The target was the ribonuclease P protein component.

Target sequence: MRFTLGKETKLKSKKSIELLFTEGSSIRKGPIRCVYNLINMDQPHKIGVSVSKRFFKKAPDRNRIKRLLREAYRLNQHDLITPEGKSIEMMFLFQSPKMPEFETVQQLIKKLIIELNKQHQQLED

Starting binder: NSVPEQVQNLYILLQMRFEAAGKDDSEEMRQALAEFLRATANAKSVDEVRRAFQRVKAKYLGNQ

Modelled complex:
């Protein structure tokens, strides 16, 4: 199975990102928070990553953590389950001053995916 | 979203807007982020946080 993240999986729209941050749902595992929306459209899932400048002032450090987040999602994206006809927009946010190791990031992303799957099984009335 | 979560979210969004504008590490970015945190320190509703975000974004970035 290929573990690629194509251009179509990148969360890019300013309006979509603003809506995600203002209206989206949130879950957290340790220092990683995921803000997400379930979209009534059959399209590739869209992912973004960010690292707060409050915790890491140097861009290289933020870029390293962003790569760890993307890699962890890329390797585990096949575990994400969504209802038919729907897709997810999600943003993974790293919020701790401690530089993480990849294994820690991957375990937290796996736990977040499990939690996302549970949220999708609990339909909103 | 709780008020604290909305503050965290919109802080990062403001950061992302400065980065997209090519103003990462700028003095305007530092001032805007600090101003946003001050404006939302005692916010009582997510609407207050959202209004502060729009106000700070307009002040430092205009329509960027």
């Amino acid at each position: 199975m290929r573990f690629t993240l194509g251009k179509e999986t990148k969360l890019k729209s300013k309006k979509s990102i603003e809506l995600l941050f203002t209206e989206g749902s949130s879950i957290r595992k340790g220092p990683i928070r995921c803000v997400y929306n379930l979209i009534n459209m059959d399209q590739p899932h869209k992912i973004g990553v960010s690292v707060s400048k409050r915790f890491f002032k140097k861009a290289p450090d933020r870029n390293r953590i962003k790569r760890l987040l993307r890699e962890a999602y890329r390797l585990n994206q096949h575990d994400l389950i969504t209802p038919e006809g729907k897709s997810i927009e999600m943003m993974f946010l790293f919020q701790s001053p401690k530089m993480p190791e990849f294994e820690t990031v991957q375990q937290l992303i796996k736990k977040l995916i499990i939690e996302l799957n549970k949220q999708h099984q609990q339909l909103e009335d | 979203n709780s008020v604290p979560e909305q503050v965290q979210n919109l802080y990062i969004l403001l950061q992302m807007r400065f980065e997209a504008a090519g103003k990462d590490d700028s003095e305007e970015m530092r001032q805007a982020l600090a101003e946003f945190l001050r404006a939302t320190a005692n916010a009582k509703s997510v609407d207050e946080v959202r209004r502060a975000f729009q106000r700070v974004k307009a002040k430092y970035l205009g329509n960027q």

All structures and outcomes here were computed predictions, not laboratory measurements.

## Candidate 1: L13I and Q15E

Both edits lay in helix 1 of the starting binder, the first baseline. L13 rested against target E18 and F21, while Q15 hydrogen-bonded to the backbone of target V51 and K53.

The candidate ranked far worse. I13 kept leucine's partners, but E15 touched only target S52, and binder M16 left target F21. Glutamate lacks glutamine's side-chain hydrogen-bond donor, which may explain the lost backbone bonds, though either edit could have been costly.

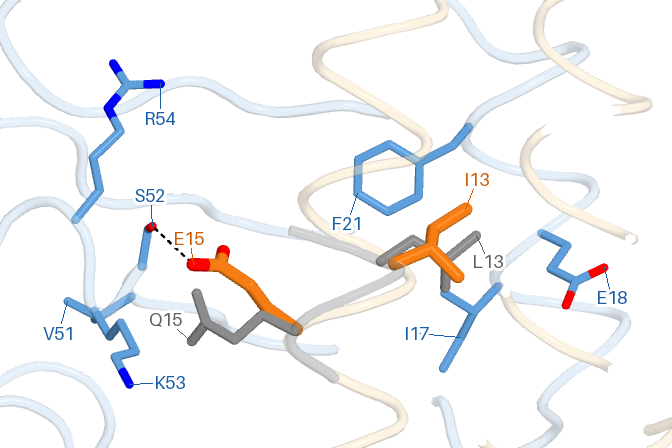
Q15E and L13I near target E18, F21, V51, S52 and K53, with old side chains gray, new ones orange and target residues blue. Each close-up shows one of several predicted models, with close polar atoms joined by dashes; some don't hold up in repeat predictions, and the text doesn't count them.

## Candidate 2: E5N and Q6Y

Early in helix 1, E5 grazed target S26 and R33, and Q6 hydrogen-bonded to the backbone of target F21.

Predicted affinity fell. The binder shifted, leaving N5 without a stable partner and Y6 against target T22. Trading a backbone hydrogen bond for a bulky ring may have unsettled this end of the helix.

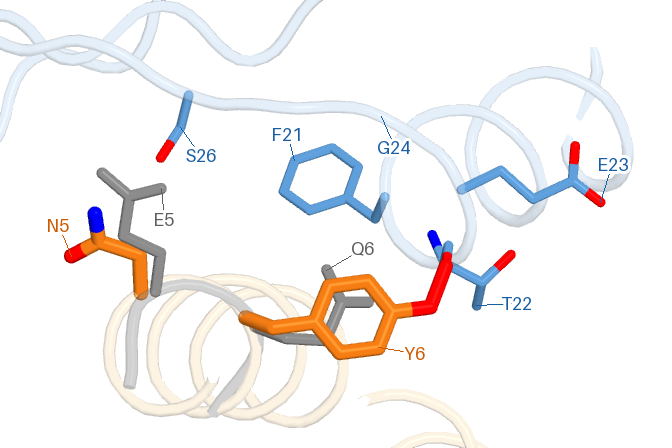
Q6Y and E5N near target F21, T22 and S26, with the old binder laid onto the new pose.

## Candidate 3: D24L and Q54R

D24, in the loop after helix 1, formed salt bridges with target K53 and R62. Q54, in helix 3, hydrogen-bonded to target E18.

This pair ranked better and became the baseline. L24 lay against target K53 and R54, whereas the binder's new R54 hardly reached target E18. The binder also moved, bringing its E5 to target S25 and S26. Lysine and arginine have long hydrocarbon stems that could suit leucine, although neither edit was tested alone.

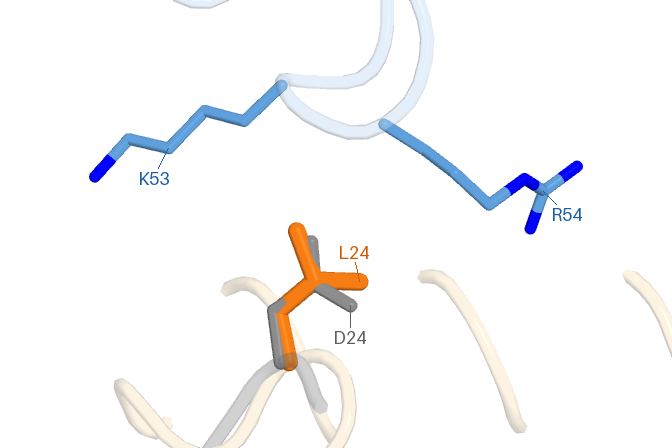
D24L beside target K53 and R54, with the old binder laid onto the new pose.

## Candidate 4: L13A and K57R

L13 sat against target E18 and F21, and K57 in helix 3 formed a salt bridge with that same E18.

The result was predicted to bind much more weakly. R57 preserved the bridge, but A13 reached only F21, and binder R17 lost its hold on target K14. Removing most of the leucine side chain seemed the likelier cause, since alanine covers little surface.

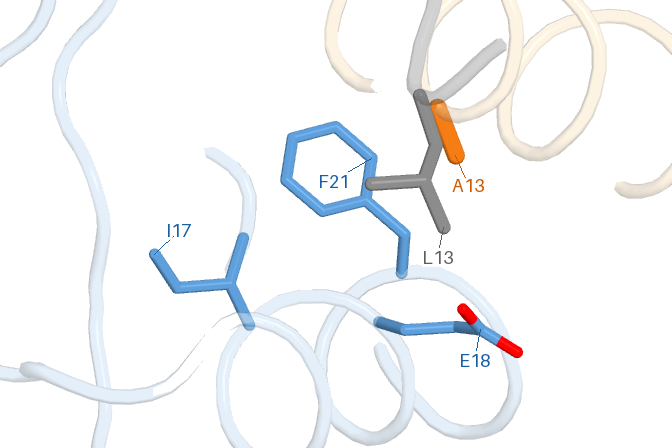
L13A beside target I17, E18 and F21.

## Candidate 5: E19Y and F53R

E19, late in helix 1, hydrogen-bonded to target S52 and the backbone of target K53. Binder F53, in helix 3, leaned on target E18.

Predicted affinity fell sharply. No reliable binding arrangement emerged, so contacts could not explain the loss. Tyrosine may have fitted glutamate's polar site poorly, or arginine may have disrupted packing around helix 3.

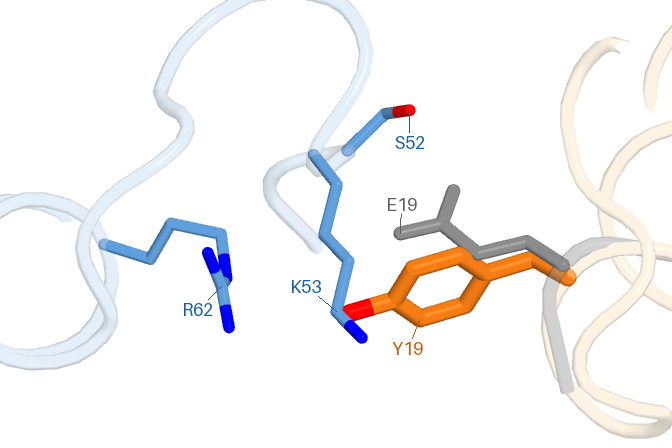
E19Y near target S52, K53 and R62, with the variant laid onto the baseline's pose.

## Candidate 6: Q8R and I12L

In helix 1, Q8 hydrogen-bonded to target R33, and I12 touched target F21 and R33.

The ranking hardly moved, and the baseline stayed. R8 had no lasting contact, while L12 settled against target F21 and L93. The glutamine's hydrogen bond thus appeared dispensable, and position 12 seemed to accept either of these similarly sized hydrophobic residues.

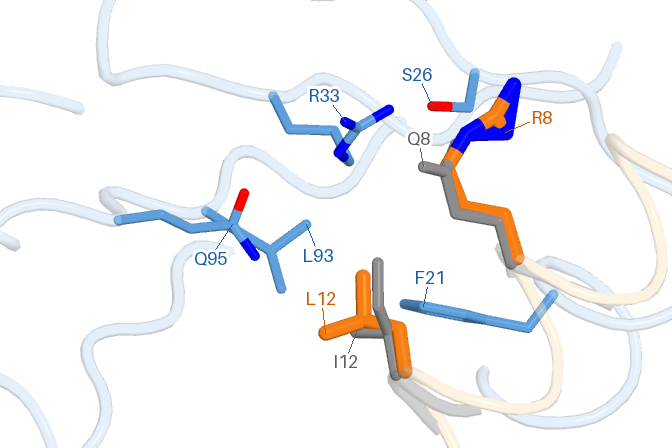
I12L and Q8R near target F21, R33 and L93.

## Candidate 7: Q6N and E19M

Q6 hydrogen-bonded to the backbone of target F21 and T22, and E19 to target S52 and the K53 backbone.

These edits ranked far worse. The shorter N6 kept only the T22 bond. M19 still lay against S52 and K53 but made no hydrogen bonds. Both edits removed polar links, suggesting that filling the space was not enough.

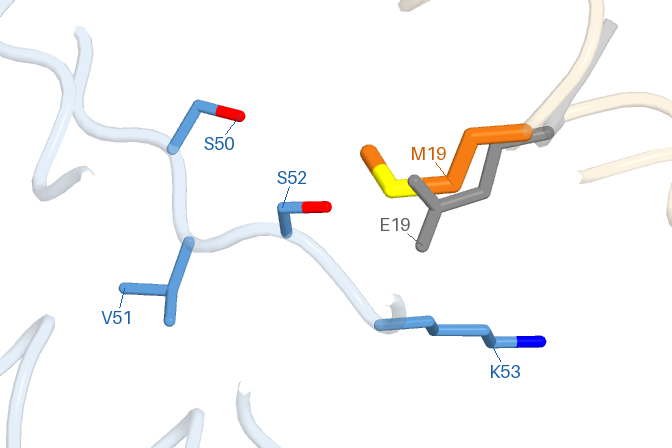
E19M beside target S50, V51, S52 and K53.

## Candidate 8: E5D and L10Y

E5 touched target S25 and hydrogen-bonded to the S26 backbone. L10, further along helix 1, covered target F21 and T22.

Much weaker binding was predicted. In a shifted pose, D5 formed a salt bridge with target R28, and Y10 hydrogen-bonded to T22 but no longer packed against F21. Aspartate may have been too short for the original site, and tyrosine too large. The new polar contacts evidently did not compensate.

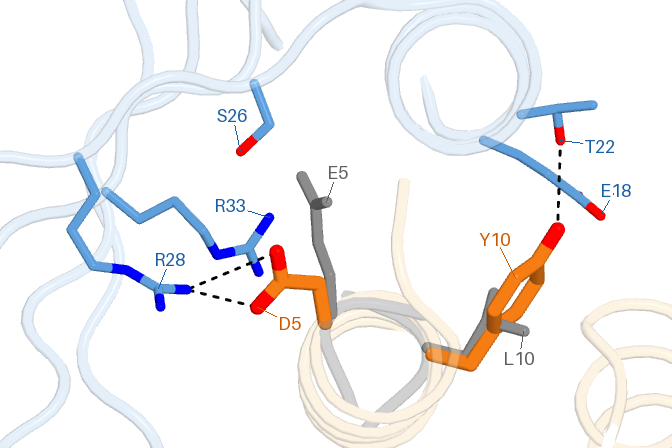
E5D and L10Y near target T22, S26, R28 and R33, with the old binder laid onto the new pose.

## Candidate 9: N9D and L24A

N9 in helix 1 hydrogen-bonded to target S26 and the G24 backbone, while loop residue L24 rested on target K53 and R54.

The pair ranked far below the baseline. D9 touched target F21 and paired with target R33, A24 had no steady partner, and the binder moved, pulling its E5 off target S25 and S26. The new charge may have drawn the helix aside just as the loop lost its grip.

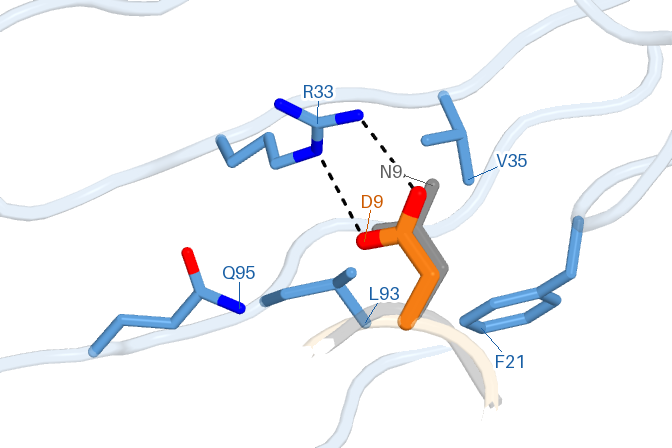
N9D near target F21, R33 and V35, with the old binder laid onto the new pose.

## Candidate 10: N1S and L24F

At the binder's amino terminus, N1 hydrogen-bonded to target S25 and the G24 backbone. L24 lay along target K53 and R54.

Predicted affinity was essentially unchanged, and neither edit was kept. S1 only brushed the target, whereas F24 retained both of leucine's partners. Position 24 appeared to accept different large hydrophobic side chains, and the terminal hydrogen bonds seemed to add little.

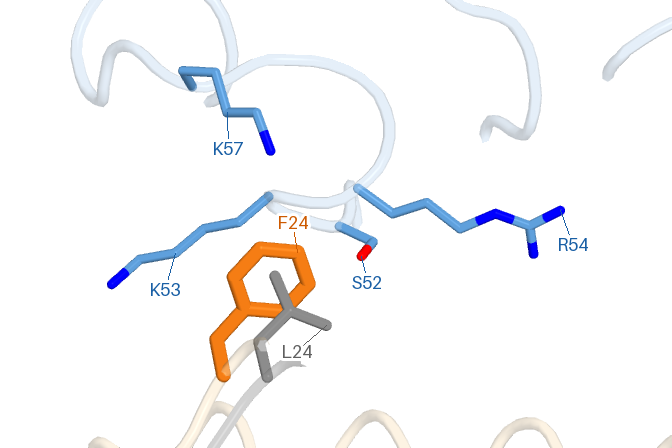
L24F near target S52, K53 and R54.

## Candidate 11: L13H and E19T

L13 contacted target E18 and F21, and E19 made its hydrogen bonds to target S52 and K53.

This candidate ranked worse. H13 kept leucine's partners and added target I17, but T19 merely rested on K53. As with methionine at position 19, the missing hydrogen bonds offered a plausible reason, though placing polar histidine beside F21 could also have carried a cost.

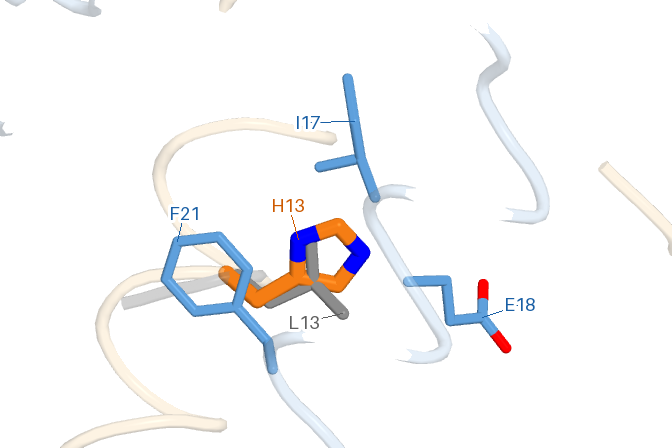
L13H beside target I17, E18 and F21.

## Candidate 12: E5Q and R50A

E5 engaged target S25 and the S26 backbone. R50, in helix 3, hydrogen-bonded to the backbone of target T22 and formed a salt bridge with target E23.

The candidate ranked about level with the baseline, which was retained. Q5 reproduced glutamate's contacts, while A50 scarcely reached T22. Length probably mattered more than charge at position 5, and the arginine's contacts looked expendable.

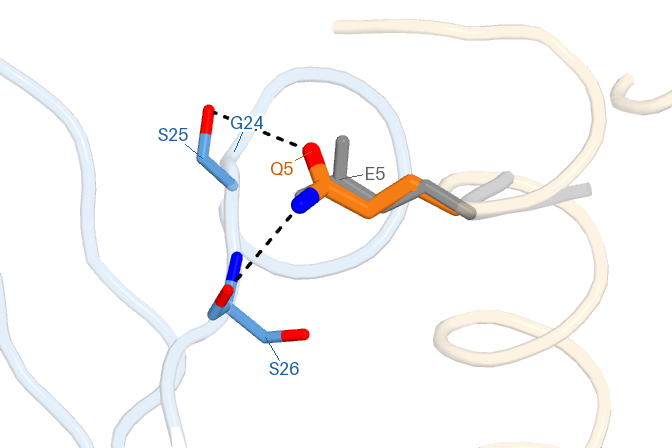
E5Q beside target G24, S25 and S26.

## Candidate 13: L10P and R17L

Within helix 1, L10 covered target F21 and T22. R17 lay against target K14, hydrogen-bonded to its backbone and formed a salt bridge with target E18.

A steep fall in predicted affinity followed, and the binder could not be placed with confidence, leaving no contacts to interpret. Proline may have distorted the helix because it lacks a backbone amide hydrogen, and leucine cannot supply arginine's polar bonds.

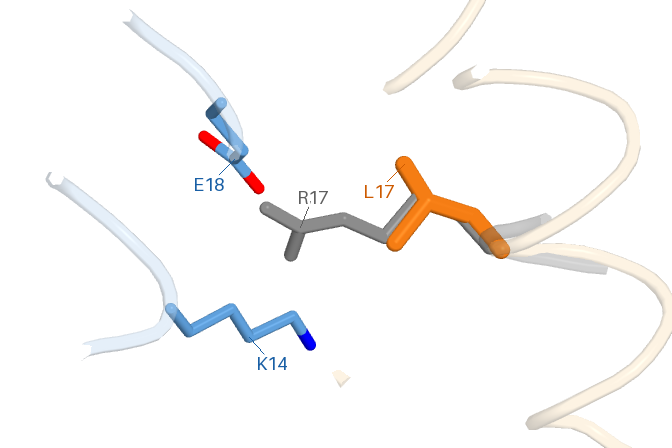
R17L beside target K14 and E18.

## Candidate 14: E5N and L13I

E5 reached target S25 and S26, and L13 packed against target E18 and F21.

Together, the edits ranked far worse. N5 lost steady contact, and although I13 kept the same partners, binder Q6 and L10 both lost contacts with target F21. Asparagine was probably too short, and isoleucine's branch near the backbone may have disturbed its neighbours. Both candidates containing L13I fared very poorly, but neither isolated it.

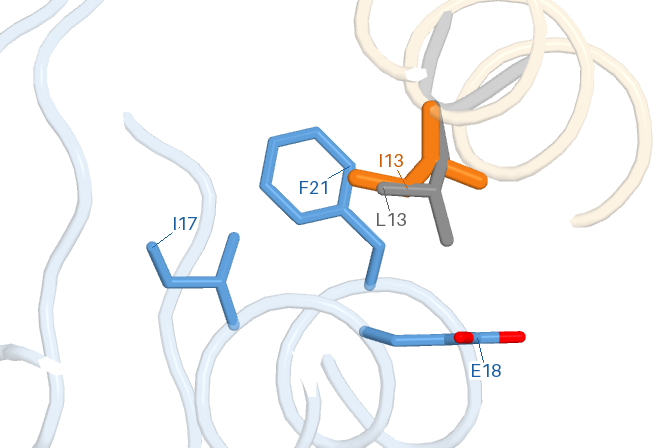
L13I beside target I17, E18 and F21.

## Candidate 15: N1Q and N9L

Both binder asparagines hydrogen-bonded to the backbone of target G24. N1 also bonded to target S25, and N9 to target S26.

This candidate was predicted to bind more tightly and became the baseline. Q1 bonded to the backbone of target T22 and G24, while L9 nestled against target S25 and V35. Leucine plausibly gained by covering hydrophobic surface at V35, though the longer reach of Q1 may have contributed.

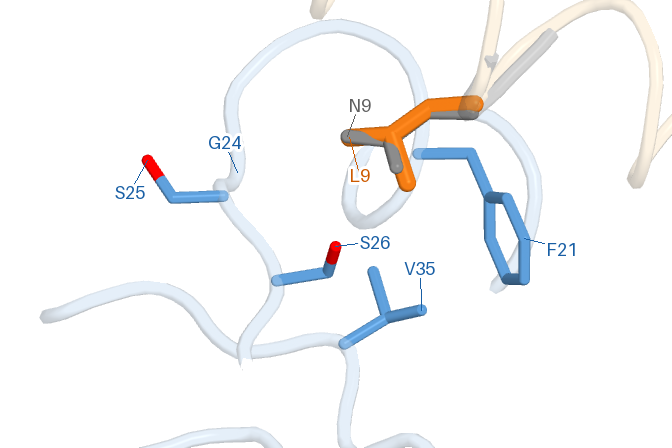
N9L among target F21, G24, S25, S26 and V35.

## Candidate 16: Q6A and Q8R

Q6 hydrogen-bonded to the backbone of target F21 and touched target T22. Q8 now only skimmed target R33.

There was no clear change in rank, so the baseline stood. A6 made no stable contact, and R8 sat near the like-charged R33. Binder E5, L9 and R50 gained contacts with target S26, F21 and T22, respectively, which may have offset those drawbacks. Glutamine at position 6 was apparently not essential here.

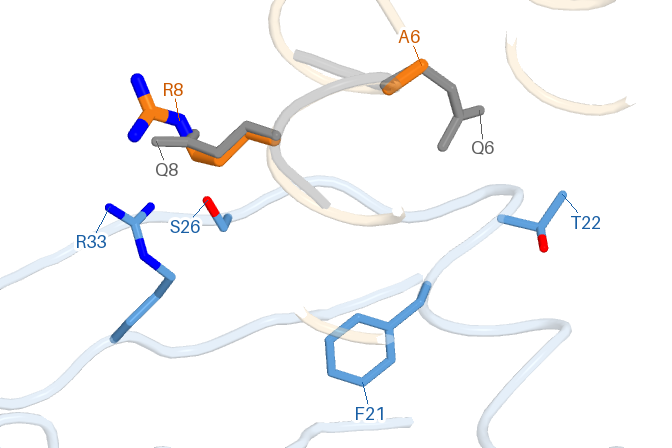
Q8R and Q6A near target F21, T22, S26 and R33.

## Candidate 17: L10K and L24P

L10 lay over target F21 and T22, and L24 against target K53 and R54.

Predicted affinity dropped a long way. The pose changed, K10 hydrogen-bonded to the F21 backbone in place of leucine's packing, and P24 had no lasting contact. Binder L9 also left target S25. Losing hydrophobic contacts at two separate sites probably outweighed the new bond.

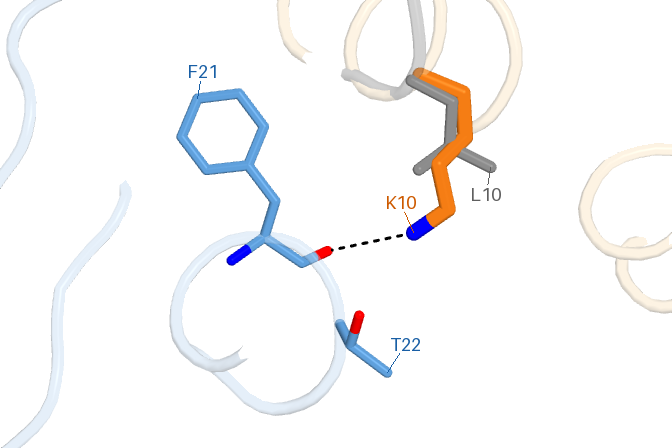
L10K beside target F21 and T22, with the old binder laid onto the new pose.

## Candidate 18: Q6H and L10H

Q6 and L10, a helical turn apart, both contacted target F21 and T22.

The double histidine ranked far worse. H6 only grazed target T22 and G24, and H10 kept T22 but lost F21. Binder R17 also lost its bond to the target K14 backbone. Since alanine had been tolerated at position 6, replacing L10 was the likelier cause, although a ring at position 6 could have hurt too.

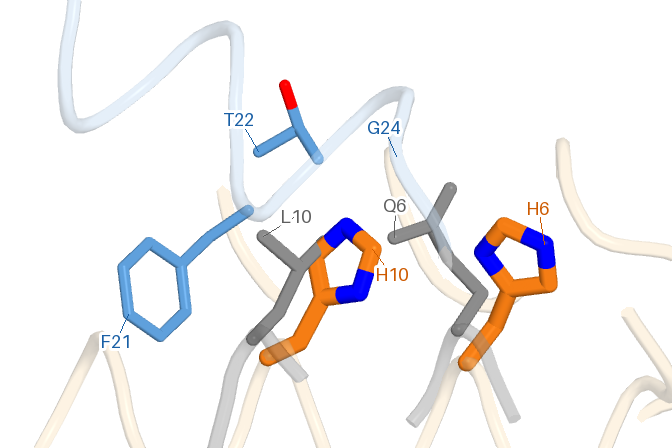
L10H and Q6H beside target F21, T22 and G24.

## What the predictions favored

The best design was candidate 15, which carried N1Q, N9L, D24L and Q54R and ranked far better than the start, with a confidently predicted interface.

Final binder: QSVPEQVQLLYILLQMRFEAAGKLDSEEMRQALAEFLRATANAKSVDEVRRAFRRVKAKYLGNQ

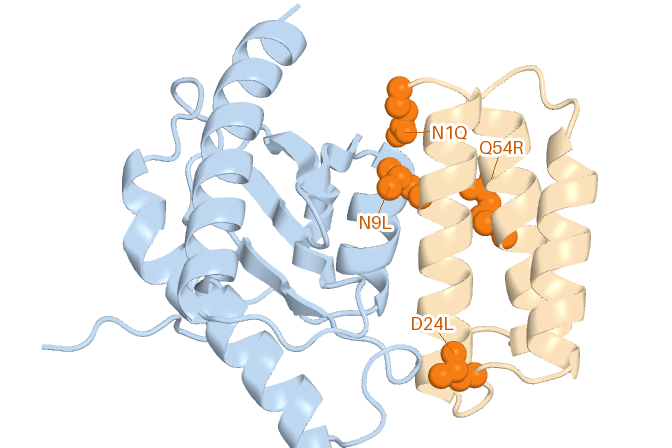
The final complex, with the target pale blue, the binder pale orange and side chains that differ from the start as orange spheres.

Because edits came in pairs, preferences at single positions remained inferences. The predictions favored a hydrophobic face on helix 1, with binder L10, I12, L13 and M16 around target F21, and binder L9 extending to target S25 and V35. Every candidate that replaced leucine at position 10 or 13 ranked worse, whereas position 12 accepted leucine or isoleucine.

Around that face, the predictions favored polar side chains long enough to reach the target's backbone: glutamate or glutamine at binder position 5 for target S26, and glutamate at 19 for target S52 and K53. The best design also retained binder R17 and K57 as positive partners for target E18. At binder position 24, a large hydrophobic residue, leucine or phenylalanine, suited target K53 and R54. Binder positions 1, 8 and 50 were more forgiving.

The changes to avoid, by these predictions, were shorter side chains at binder position 5, rings at 6, aspartate at 9, replacements for L10 or L13, loss of the hydrogen bonds at 19, and alanine or proline at 24.